# Nanobody substitutions against Soj

The target is the bacterial sporulation initiation inhibitor protein Soj.

Target sequence: MRKIIIANQKGGVGKSTTTLNLGAGLARQGKRVLLVDADPQGHISLSLRISTQDKPTLAELLTQETTIPEDVIQNTYIPGLDLIPSDLSLAVADLKLSTLAAKEFRLRNKLLKLTSSYDYMLVDCPPTFGNLTINAFTTGEEILLPLQLGYLSLEGVNNFLDSVSLVNREVNTVIQHKIDLLGVLVTFYDIRTKLAREIYSSVSQIFQNKLLQTKIPSNIKLNEAQSQGKAIFDYAPTSKGALAYAALTDEIIQQRNHP

Starting nanobody, numbered sequentially along the chain: DVQLVESGGGLVQPGGSLRLSCAASGFTLIMYNTGWFRQAPGKEREFIGAISRTGGFTFYAVSVKGRFTISRDNSKNTLYLQMNSLRPEDTAVYYCAAGTLLSPEAEDYDYWGQGTLVTVSS

Modelled complex:
């Protein structure tokens, strides 16, 4: 099972959109995919119309000793795509994590009990650097970093990568684990602006082979699809957004994690 | 030198079929997403369809869906367009394109062939 963390400390950069549509793209290629909605806002769960009322969620998985992954996994309307959902109770669970034994490894240890077979797991991280993000970094092997181009975007990326290095050095070393950058995904790309082209050139020189070839354009169809509870491939299959996430899916499949 | 060379164009009767090929040289096609565009005289370039670098995803313009099929053979470094049930309005110069983006927009592609003429007339 390939475990990819979709993360950036800056909000509004297309994290949940990418998690949903990359997951849908992988499922359309015949992969078995588990999404984990680790953001208390529950954007993935809301976008897929998954009810959490009177059902255990990621909050219970992280905080209750007897809860196993199969208790919280729900099917989505997309064949081959399953979800561990979240809602606002995850914010309370996040506070409770600070008082629990092995607080950094709760997700990791629970997923060792997973009996269902998946080819991919995608974790949608919150934009904050806290217990939920640390649990994602002790679980996942690769980071996909959505990046909206802007004058200060590179400074935010460096701060994020320093945080990843800190977790690897101070937390993951304890369990002989490591998480690495898979790649940087440029989001909300608009080729028509001169500033965007200039910043992209700088980003390309810095990240080189870690900058993904795929760019996700600004595309109103992506927002419309989410409001309708659908992946882009079902809502607007010939849109720029659909073609971009198809290209991302192919690129991720070809960029297998190698030692 | 990076080159894309289309072939297989020609004259065909309405209702007929034609298969276009696009041979890539100077680069490995599997590293690129590819598409087909066409341009009739006096008109803007029109998107026909696209195929992702592995062939896992294919997309078609509404005007050709069900009649045209895009495929690729990465071992032969070649892209194909199978055109069936051809109509006079399909008359155009057909171009293959390659790029790092997969897009319905011509400006998003980096490399272009010189084109091959397809004429549909009785």
């Amino acid at each position: 099972m390939r475990k990819i963390i979709i993360a950036n400390q800056k909000g509004g950069v297309g994290k949940s959109t990418t998690t949903l549509n990359l997951g849908a793209g992988l499922a359309r290629q015949g992969k078995r995919v588990l999404l984990v909605d680790a953001d208390p806002q529950g954007h993935i769960s809301l976008s897929l119309r998954i009810s959490t009322q009177d059902k255990p969620t990621l909050a219970e998985l992280l905080t209750q000793e007897t809860t196993i992954p199969e208790d919280v996994i729900q099917n989505t309307y997309i064949p081959g795509l399953d979800l561990i959902p979240s809602d606002l109770s995850l914010a309370v669970a996040d506070l409770k994590l600070s008082t629990l034994a092995a607080k950094e490894f709760r997700l990791r240890n629970k997923l060792l009990k997973l009996t269902s077979s998946y080819d991919y797991m995608l974790v949608d991280c919150p934009p904050t650097f806290g217990n939920l993000t640390i649990n994602a970094f002790t679980t996942g092997e690769e980071i996909l970093l959505p990046l909206q181009l802007g004058y200060l975007s590179l400074e935010g990326v460096n701060n994020f990568l320093d945080s990843v290095s800190l977790v690897n050095r101070e937390v993951n070393t304890v369990i002989q684990h490591k998480i690495d950058l898979l790649g940087v995904l440029v989001t909300f790309y608009d080729i028509r602006t001169k500033l965007a082209r200039e910043i992209y050139s700088s980003v390309s020189q810095i990240f080189q082979n870690k900058l993904l070839q795929t760019k996700i354009p600004s595309n109103i169809k992506l927002n419309e699809a989410q409001s309708q509870g659908k992946a882009i491939f079902d809502y607007a299959p010939t849109s720029k957004g659909a073609l971009a996430y198809a290209a991302l899916t192919d690129e991720i499949i070809q960029q297998r994690n190698h030692p | 030198d990076v080159q894309l060379v289309e072939s297989g164009g020609g004259l065909v009767q309405p209702g007929g079929s034609l298969r276009l090929s696009c041979a890539a040289s100077g680069f490995t096609l599997i590293m690129y997403n590819t598409g087909w565009f066409r341009q009739a005289p006096g008109k803007e370039r029109e998107f026909i369809g696209a195929i992702s670098r592995t062939g896992g995803f294919t997309f078609y313009a509404v005007s050709v869906k069900g009649r045209f099929t895009i495929s690729r053979d990465n071992s032969k470094n070649t892209l194909y367009l199978q055109m069936n049930s051809l109509r006079p309005e399909d008359t155009a110069v057909y171009y293959c394109a390659a790029g790092t983006l997969l897009s319905p927009e011509a400006e998003d592609y980096d490399y272009w062939g010189q084109g091959t003429l397809v004429t549909v007339s009785s």

All structures and binding outcomes here are computed predictions, not measurements.

## Step 1: L102I

With L102I in CDR3, the nanobody is predicted to bind far worse than the starting design, which serves as the baseline. Leu102 rests against Soj's Leu243 and Ala247, whereas the isoleucine variant cannot be placed reliably on the target. Both side chains are hydrophobic and equal in size, so this helical patch may depend on leucine's shape.

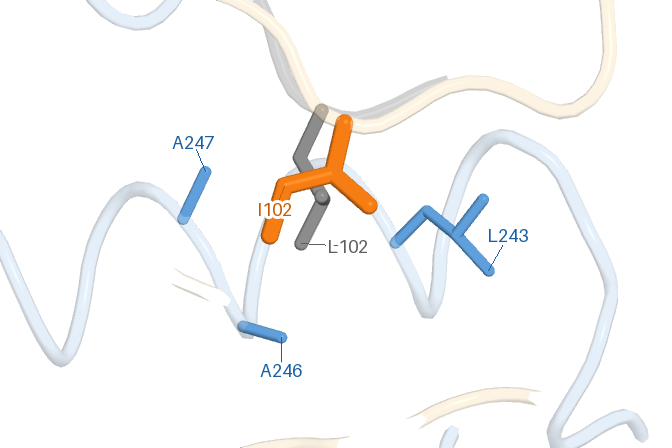
L102I near Soj's Leu243, Ala246 and Ala247, with the old side chain gray, the new one orange and target residues blue. In every panel, a dashed line is a polar contact in that particular model; the text goes by what most predictions agree on, which may be fewer bonds.

## Step 2: T100I

T100I, also in CDR3, is predicted to bind far worse. Thr100 lies against Gln213 in a Soj loop, but with isoleucine the model finds no dependable arrangement. Replacing a hydroxyl with extra hydrocarbon plausibly suits this polar neighbor poorly.

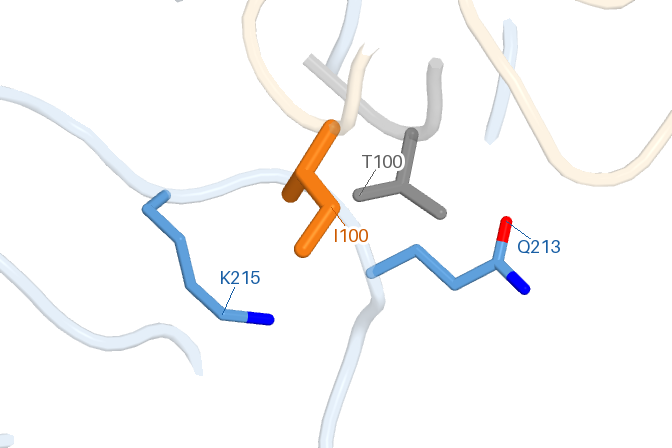
T100I beside Soj's Gln213 and Lys215.

## Step 3: S52R

The CDR2 substitution S52R makes predicted binding much worse. Ser52 sits against Soj's Asp250 and hydrogen-bonds to it, while the arginine variant has no convincing bound position. Although arginine complements aspartate in charge, it is probably too long for this space. The starting design remains the baseline.

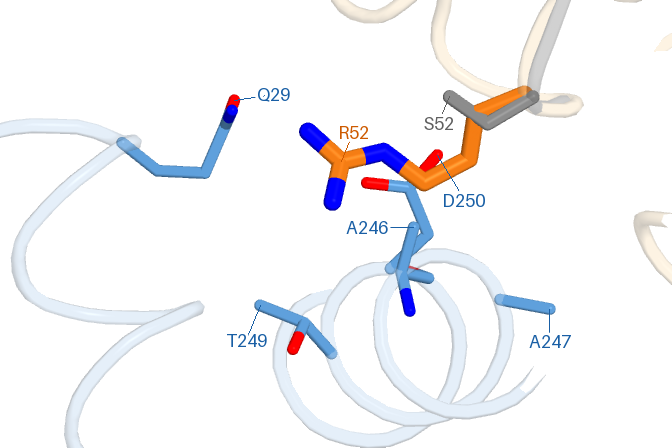
S52R laid onto the earlier design's pose, near Soj's Gln29, Ala246 and Asp250.

## Step 4: T54L

T54L in CDR2 is predicted to bind better and becomes the baseline. Leucine gives up threonine's side-chain hydrogen bond to Soj's Asp250 but keeps the backbone one, still touches Asp250 and Gln254, and now reaches Ile253. Elsewhere, binder Ile30 gains a backbone hydrogen bond to target Gln254, and binder Asp108 loses its salt bridge to target Lys240. The added hydrophobic contact may help offset these losses in this background.

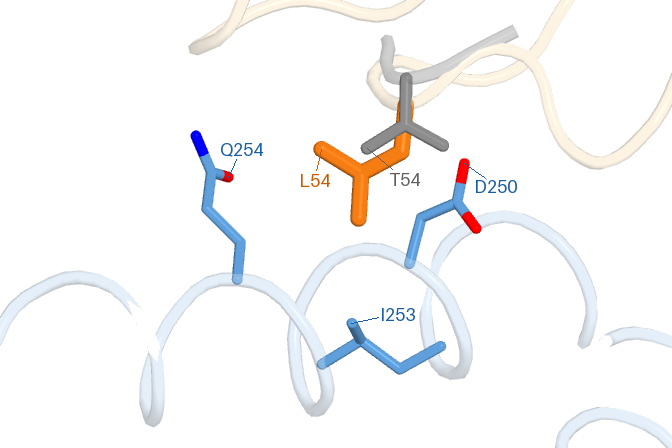
T54L beside Soj's Asp250, Ile253 and Gln254.

## Step 5: I30G and S52T

Combining I30G in CDR1 with S52T in CDR2 gives a design predicted to bind better, and both are carried forward. Gly30 makes no stable target contact, so the backbone bond to Soj's Gln254 disappears. Thr52 preserves the hydrogen bond to Soj's Asp250 and, with an extra methyl group, also meets Ala246.

In CDR3, Thr100 gains a backbone hydrogen bond to target Gln213, Pro104 reaches target Ser239, and Glu105 forms a salt bridge with target Lys240. Binder Leu54 loses contact with target Ile253. Because the substitutions arrive together, neither can take the credit alone.

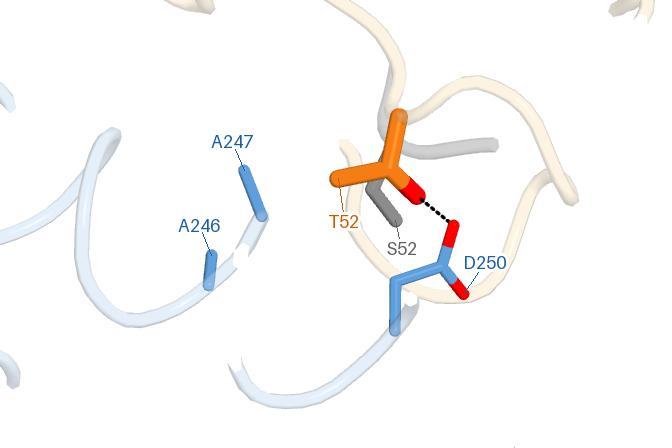
S52T beside Soj's Ala246, Ala247 and Asp250.

## Step 6: F59Y

The CDR2 variant F59Y is predicted to bind far worse than the new baseline. Either ring contacts Soj's Pro237, Leu243 and Ala246. Around it, binder Thr52 moves from target Ala246 to Ala247, Arg53 gains a salt bridge to target Glu251, and Thr100 trades its backbone bond to target Gln213 for a hydrogen bond to Lys215. These exchanges do not explain so large a drop, though a hydroxyl may be costly on this nonpolar patch.

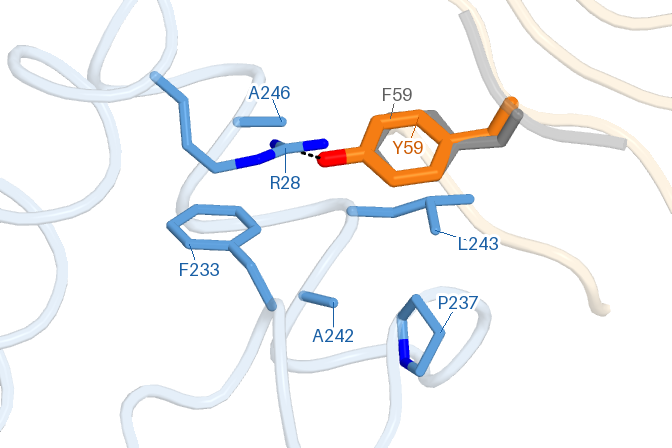
F59Y among Soj residues including Pro237, Leu243 and Ala246.

## Step 7: E105W

Predicted binding is far worse with E105W in CDR3. Tryptophan still lies against Soj's Lys240 but cannot replace glutamate's salt bridge, and binder Thr100 loses its contacts with target Gln213. Pairing with the lysine's charge appears more useful than covering it with a large ring.

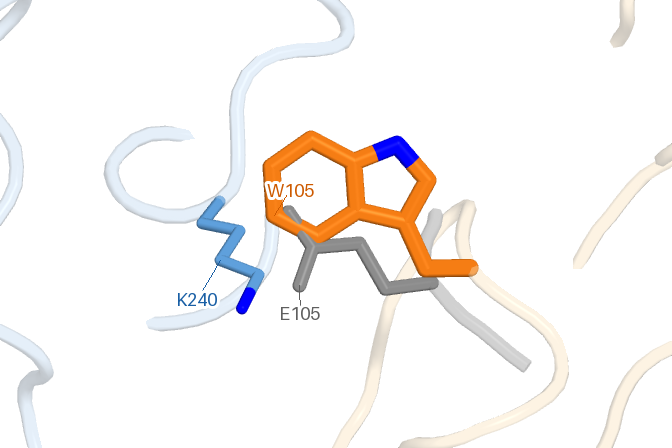
E105W beside Soj's Lys240.

## Step 8: F57L

F57L in CDR2 is predicted to bind much worse. Phe57 spans Soj's helical residues Gly25, Gln29, Ala246 and Thr249. Leucine keeps Gln29 and Ala246 and picks up Arg28, but leaves Gly25 and Thr249. Backbone hydrogen bonds from binder Gly56 to target Gln29 and binder Thr100 to target Gln213 also vanish, and new contacts by binder Arg53, Leu54 and Phe59 do not compensate. A flat ring probably covers this surface better than a branched chain.

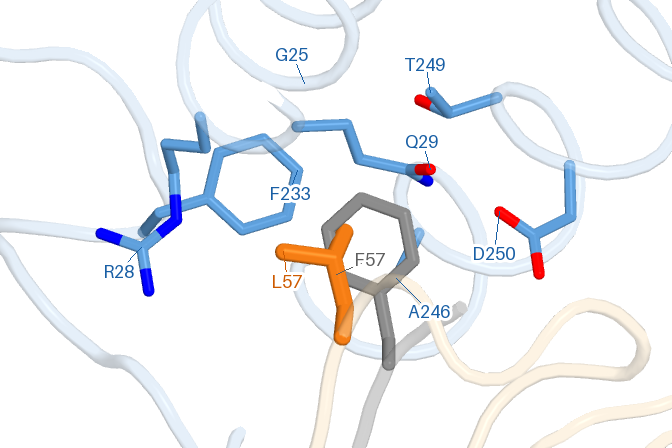
F57L near Soj's Gly25, Arg28, Gln29, Ala246 and Thr249.

## Step 9: T52S and T100I

Together, T52S in CDR2 and T100I in CDR3 yield a variant predicted to bind far worse. Ser52 retains the hydrogen bond to Soj's Asp250 but loses threonine's snug fit against Ala246 and Asp250. Ile100 lacks the backbone bond to Soj's Gln213 and only grazes Gln213 and Lys215, and the nanobody shifts on the target. Step 2 makes T100I a likely contributor, but the effects are not separated here.

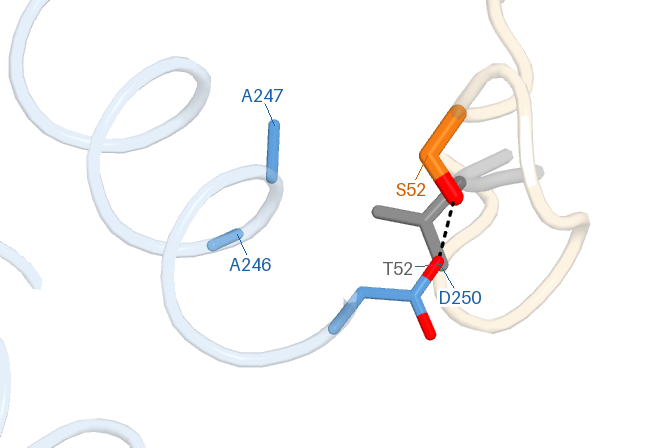
T52S beside Soj's Ala246, Ala247 and Asp250.

## Step 10: F59D

With F59D, the design is predicted to bind far worse. The CDR2 ring that covers Soj's Pro237, Leu243 and Ala246 is gone, and no trustworthy complex emerges. A short, charged side chain is likely a poor match for this hydrophobic surface, consistent with the response to tyrosine's polar tip.

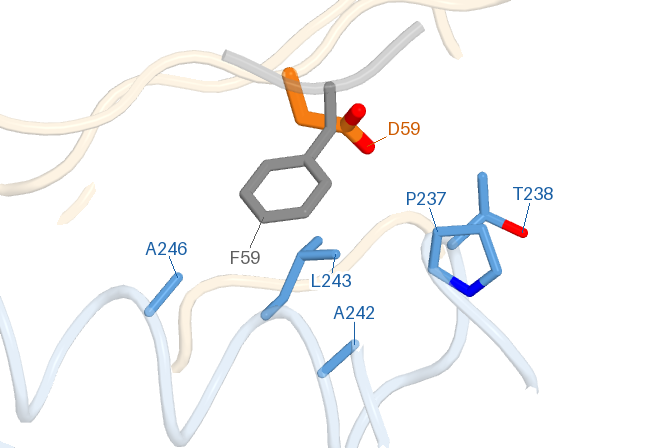
F59D near Soj's Pro237, Ala242, Leu243 and Ala246.

## Step 11: L54I

L54I is predicted to bind about as well as the baseline, which keeps leucine. Isoleucine makes the same backbone hydrogen bond to Soj's Asp250 and the same contacts with Asp250 and Gln254, although binder Thr100 loses its backbone bond to target Gln213. Branching seems to matter less here than at binder position 102.

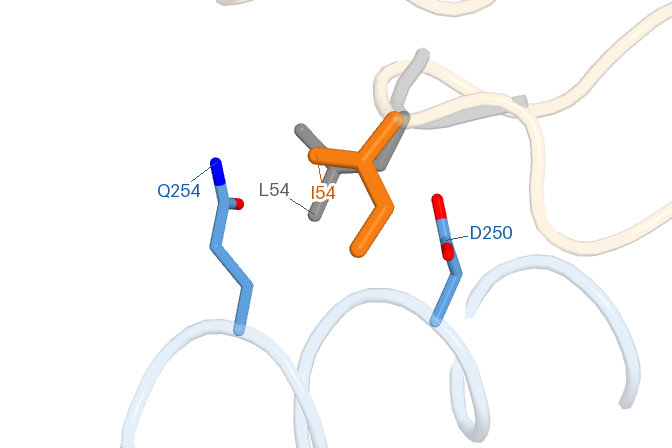
L54I beside Soj's Asp250 and Gln254.

## Step 12: M31T

M31T in CDR1 leaves predicted binding essentially unchanged and is not kept. Met31 has a backbone hydrogen bond to Soj's Gln213, a residue that Thr31 merely brushes. That bond apparently contributes little.

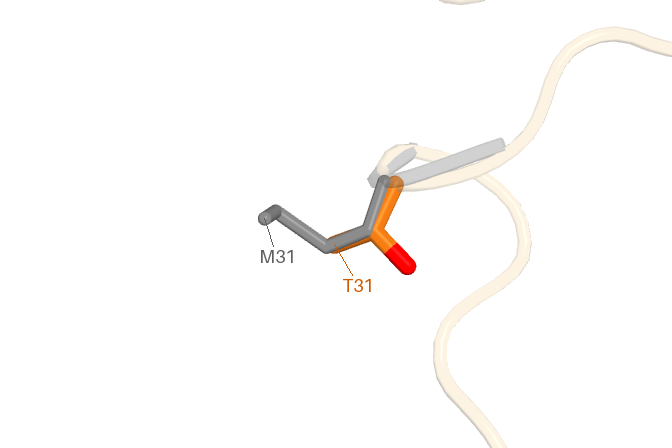
M31T, with no target residue close enough to be drawn.

## Step 13: F57S

The F57S variant is predicted to bind worse. Serine hydrogen-bonds to Soj's Arg28 but gives up the ring's contacts with Gly25, Gln29, Ala246 and Thr249. Its CDR2 neighbors Leu54 and Gly56 lose their backbone bonds to the target, and Phe59 trades target Pro237 for Arg28. Binder Arg53 and Leu101 gain contact with target Gln213 and Ile191, respectively. As with leucine, scattered gains seem not to replace the ring, though the contacts do not explain why serine costs less.

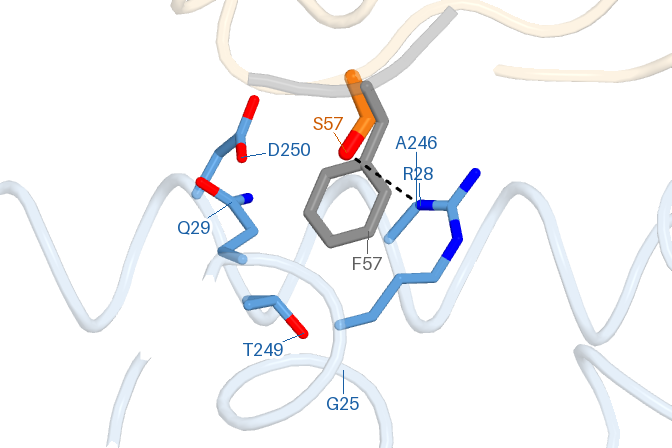
F57S near Soj's Gly25, Arg28, Gln29, Ala246 and Thr249.

## Step 14: L54T

L54T, a return to the starting residue, is predicted to bind better and becomes the baseline. Threonine keeps the backbone bond to Soj's Asp250 and the contacts with Asp250 and Gln254, while adding a side-chain hydrogen bond to Asp250. Binder Thr100 loses its backbone bond to target Gln213.

This reverses the preference in step 4, but the binder now carries Gly30 and Thr52. In that background Leu54 no longer reaches target Ile253, so a hydroxyl may be worth more than hydrophobic bulk.

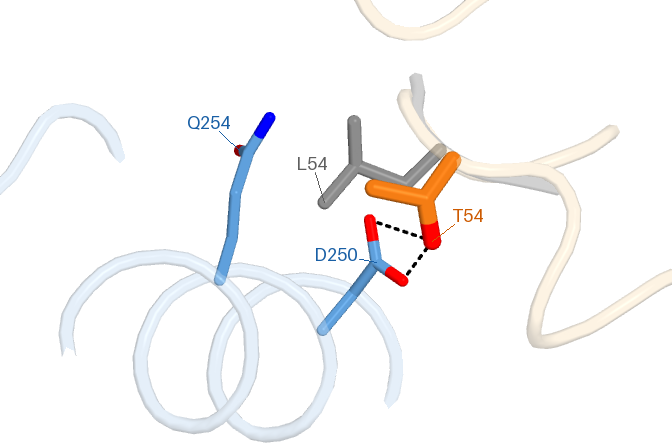
L54T beside Soj's Asp250 and Gln254.

## Step 15: P104D

P104D in CDR3 is predicted to bind worse, so proline stays. Pro104 nestles against Soj's Ser239 and Lys240, whereas aspartate only skims Thr238, Lys240 and Leu243. The baseline's salt bridge from binder Asp108 to target Lys240 breaks, and binder Phe59 leaves target Pro237. Binder Gly30 gains a backbone bond to target Gln254 and Arg53 a salt bridge to target Glu251, without making up the difference. Proline's rigidity may hold the loop in a useful shape.

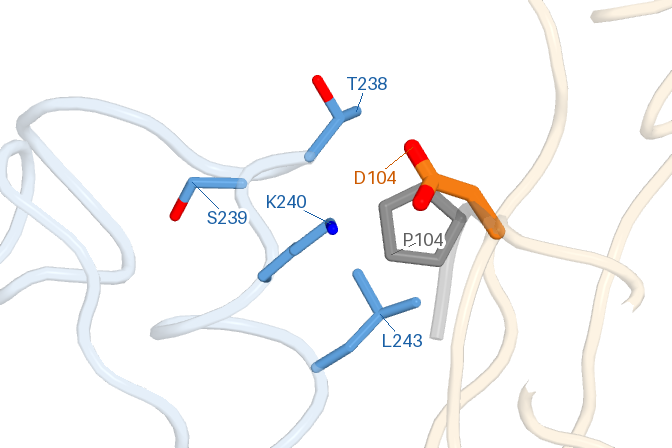
P104D near Soj's Thr238, Ser239, Lys240 and Leu243.

## Final design and target preferences

The best design of the series is the baseline from step 14. It differs from the start by I30G and S52T and is predicted to bind far better, with a confidently modeled interface.

Final sequence: DVQLVESGGGLVQPGGSLRLSCAASGFTLGMYNTGWFRQAPGKEREFIGAITRTGGFTFYAVSVKGRFTISRDNSKNTLYLQMNSLRPEDTAVYYCAAGTLLSPEAEDYDYWGQGTLVTVSS

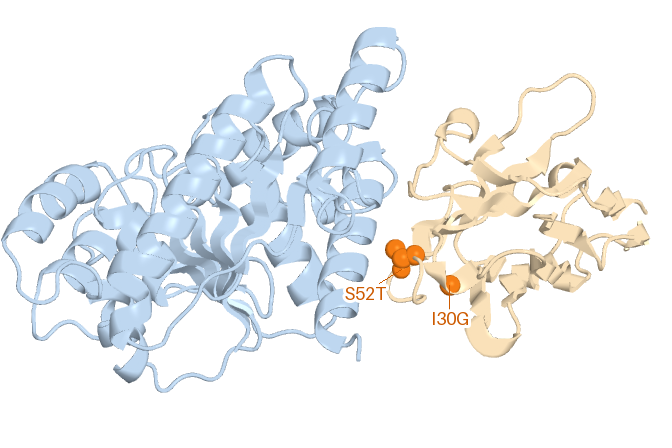
The whole final complex, with Soj pale blue, the nanobody pale orange and side chains that differ from the start as orange spheres.

The predictions favor an interface carried by CDR2 and CDR3. In CDR2, they favor phenylalanine at 57, across Soj's Gly25, Gln29, Ala246 and Thr249, and at 59, on the nonpolar patch around Leu243. Soj's Asp250 is best served by small hydroxyl-bearing residues, with threonine at binder positions 52 and 54 alongside Gly30, although the preference at 54 depends on the background.

In CDR3, they favor a small polar Thr100 by target Gln213, Leu102 on target Leu243 and Ala247, and a rigid Pro104, with acidic Glu105 and Asp108 pairing with target Lys240. They disfavor a long side chain at binder position 52, loss of the ring at 57, polarity at 59, isoleucine at 100 or 102, aspartate at 104, and trading the charge at 105 for aromatic bulk.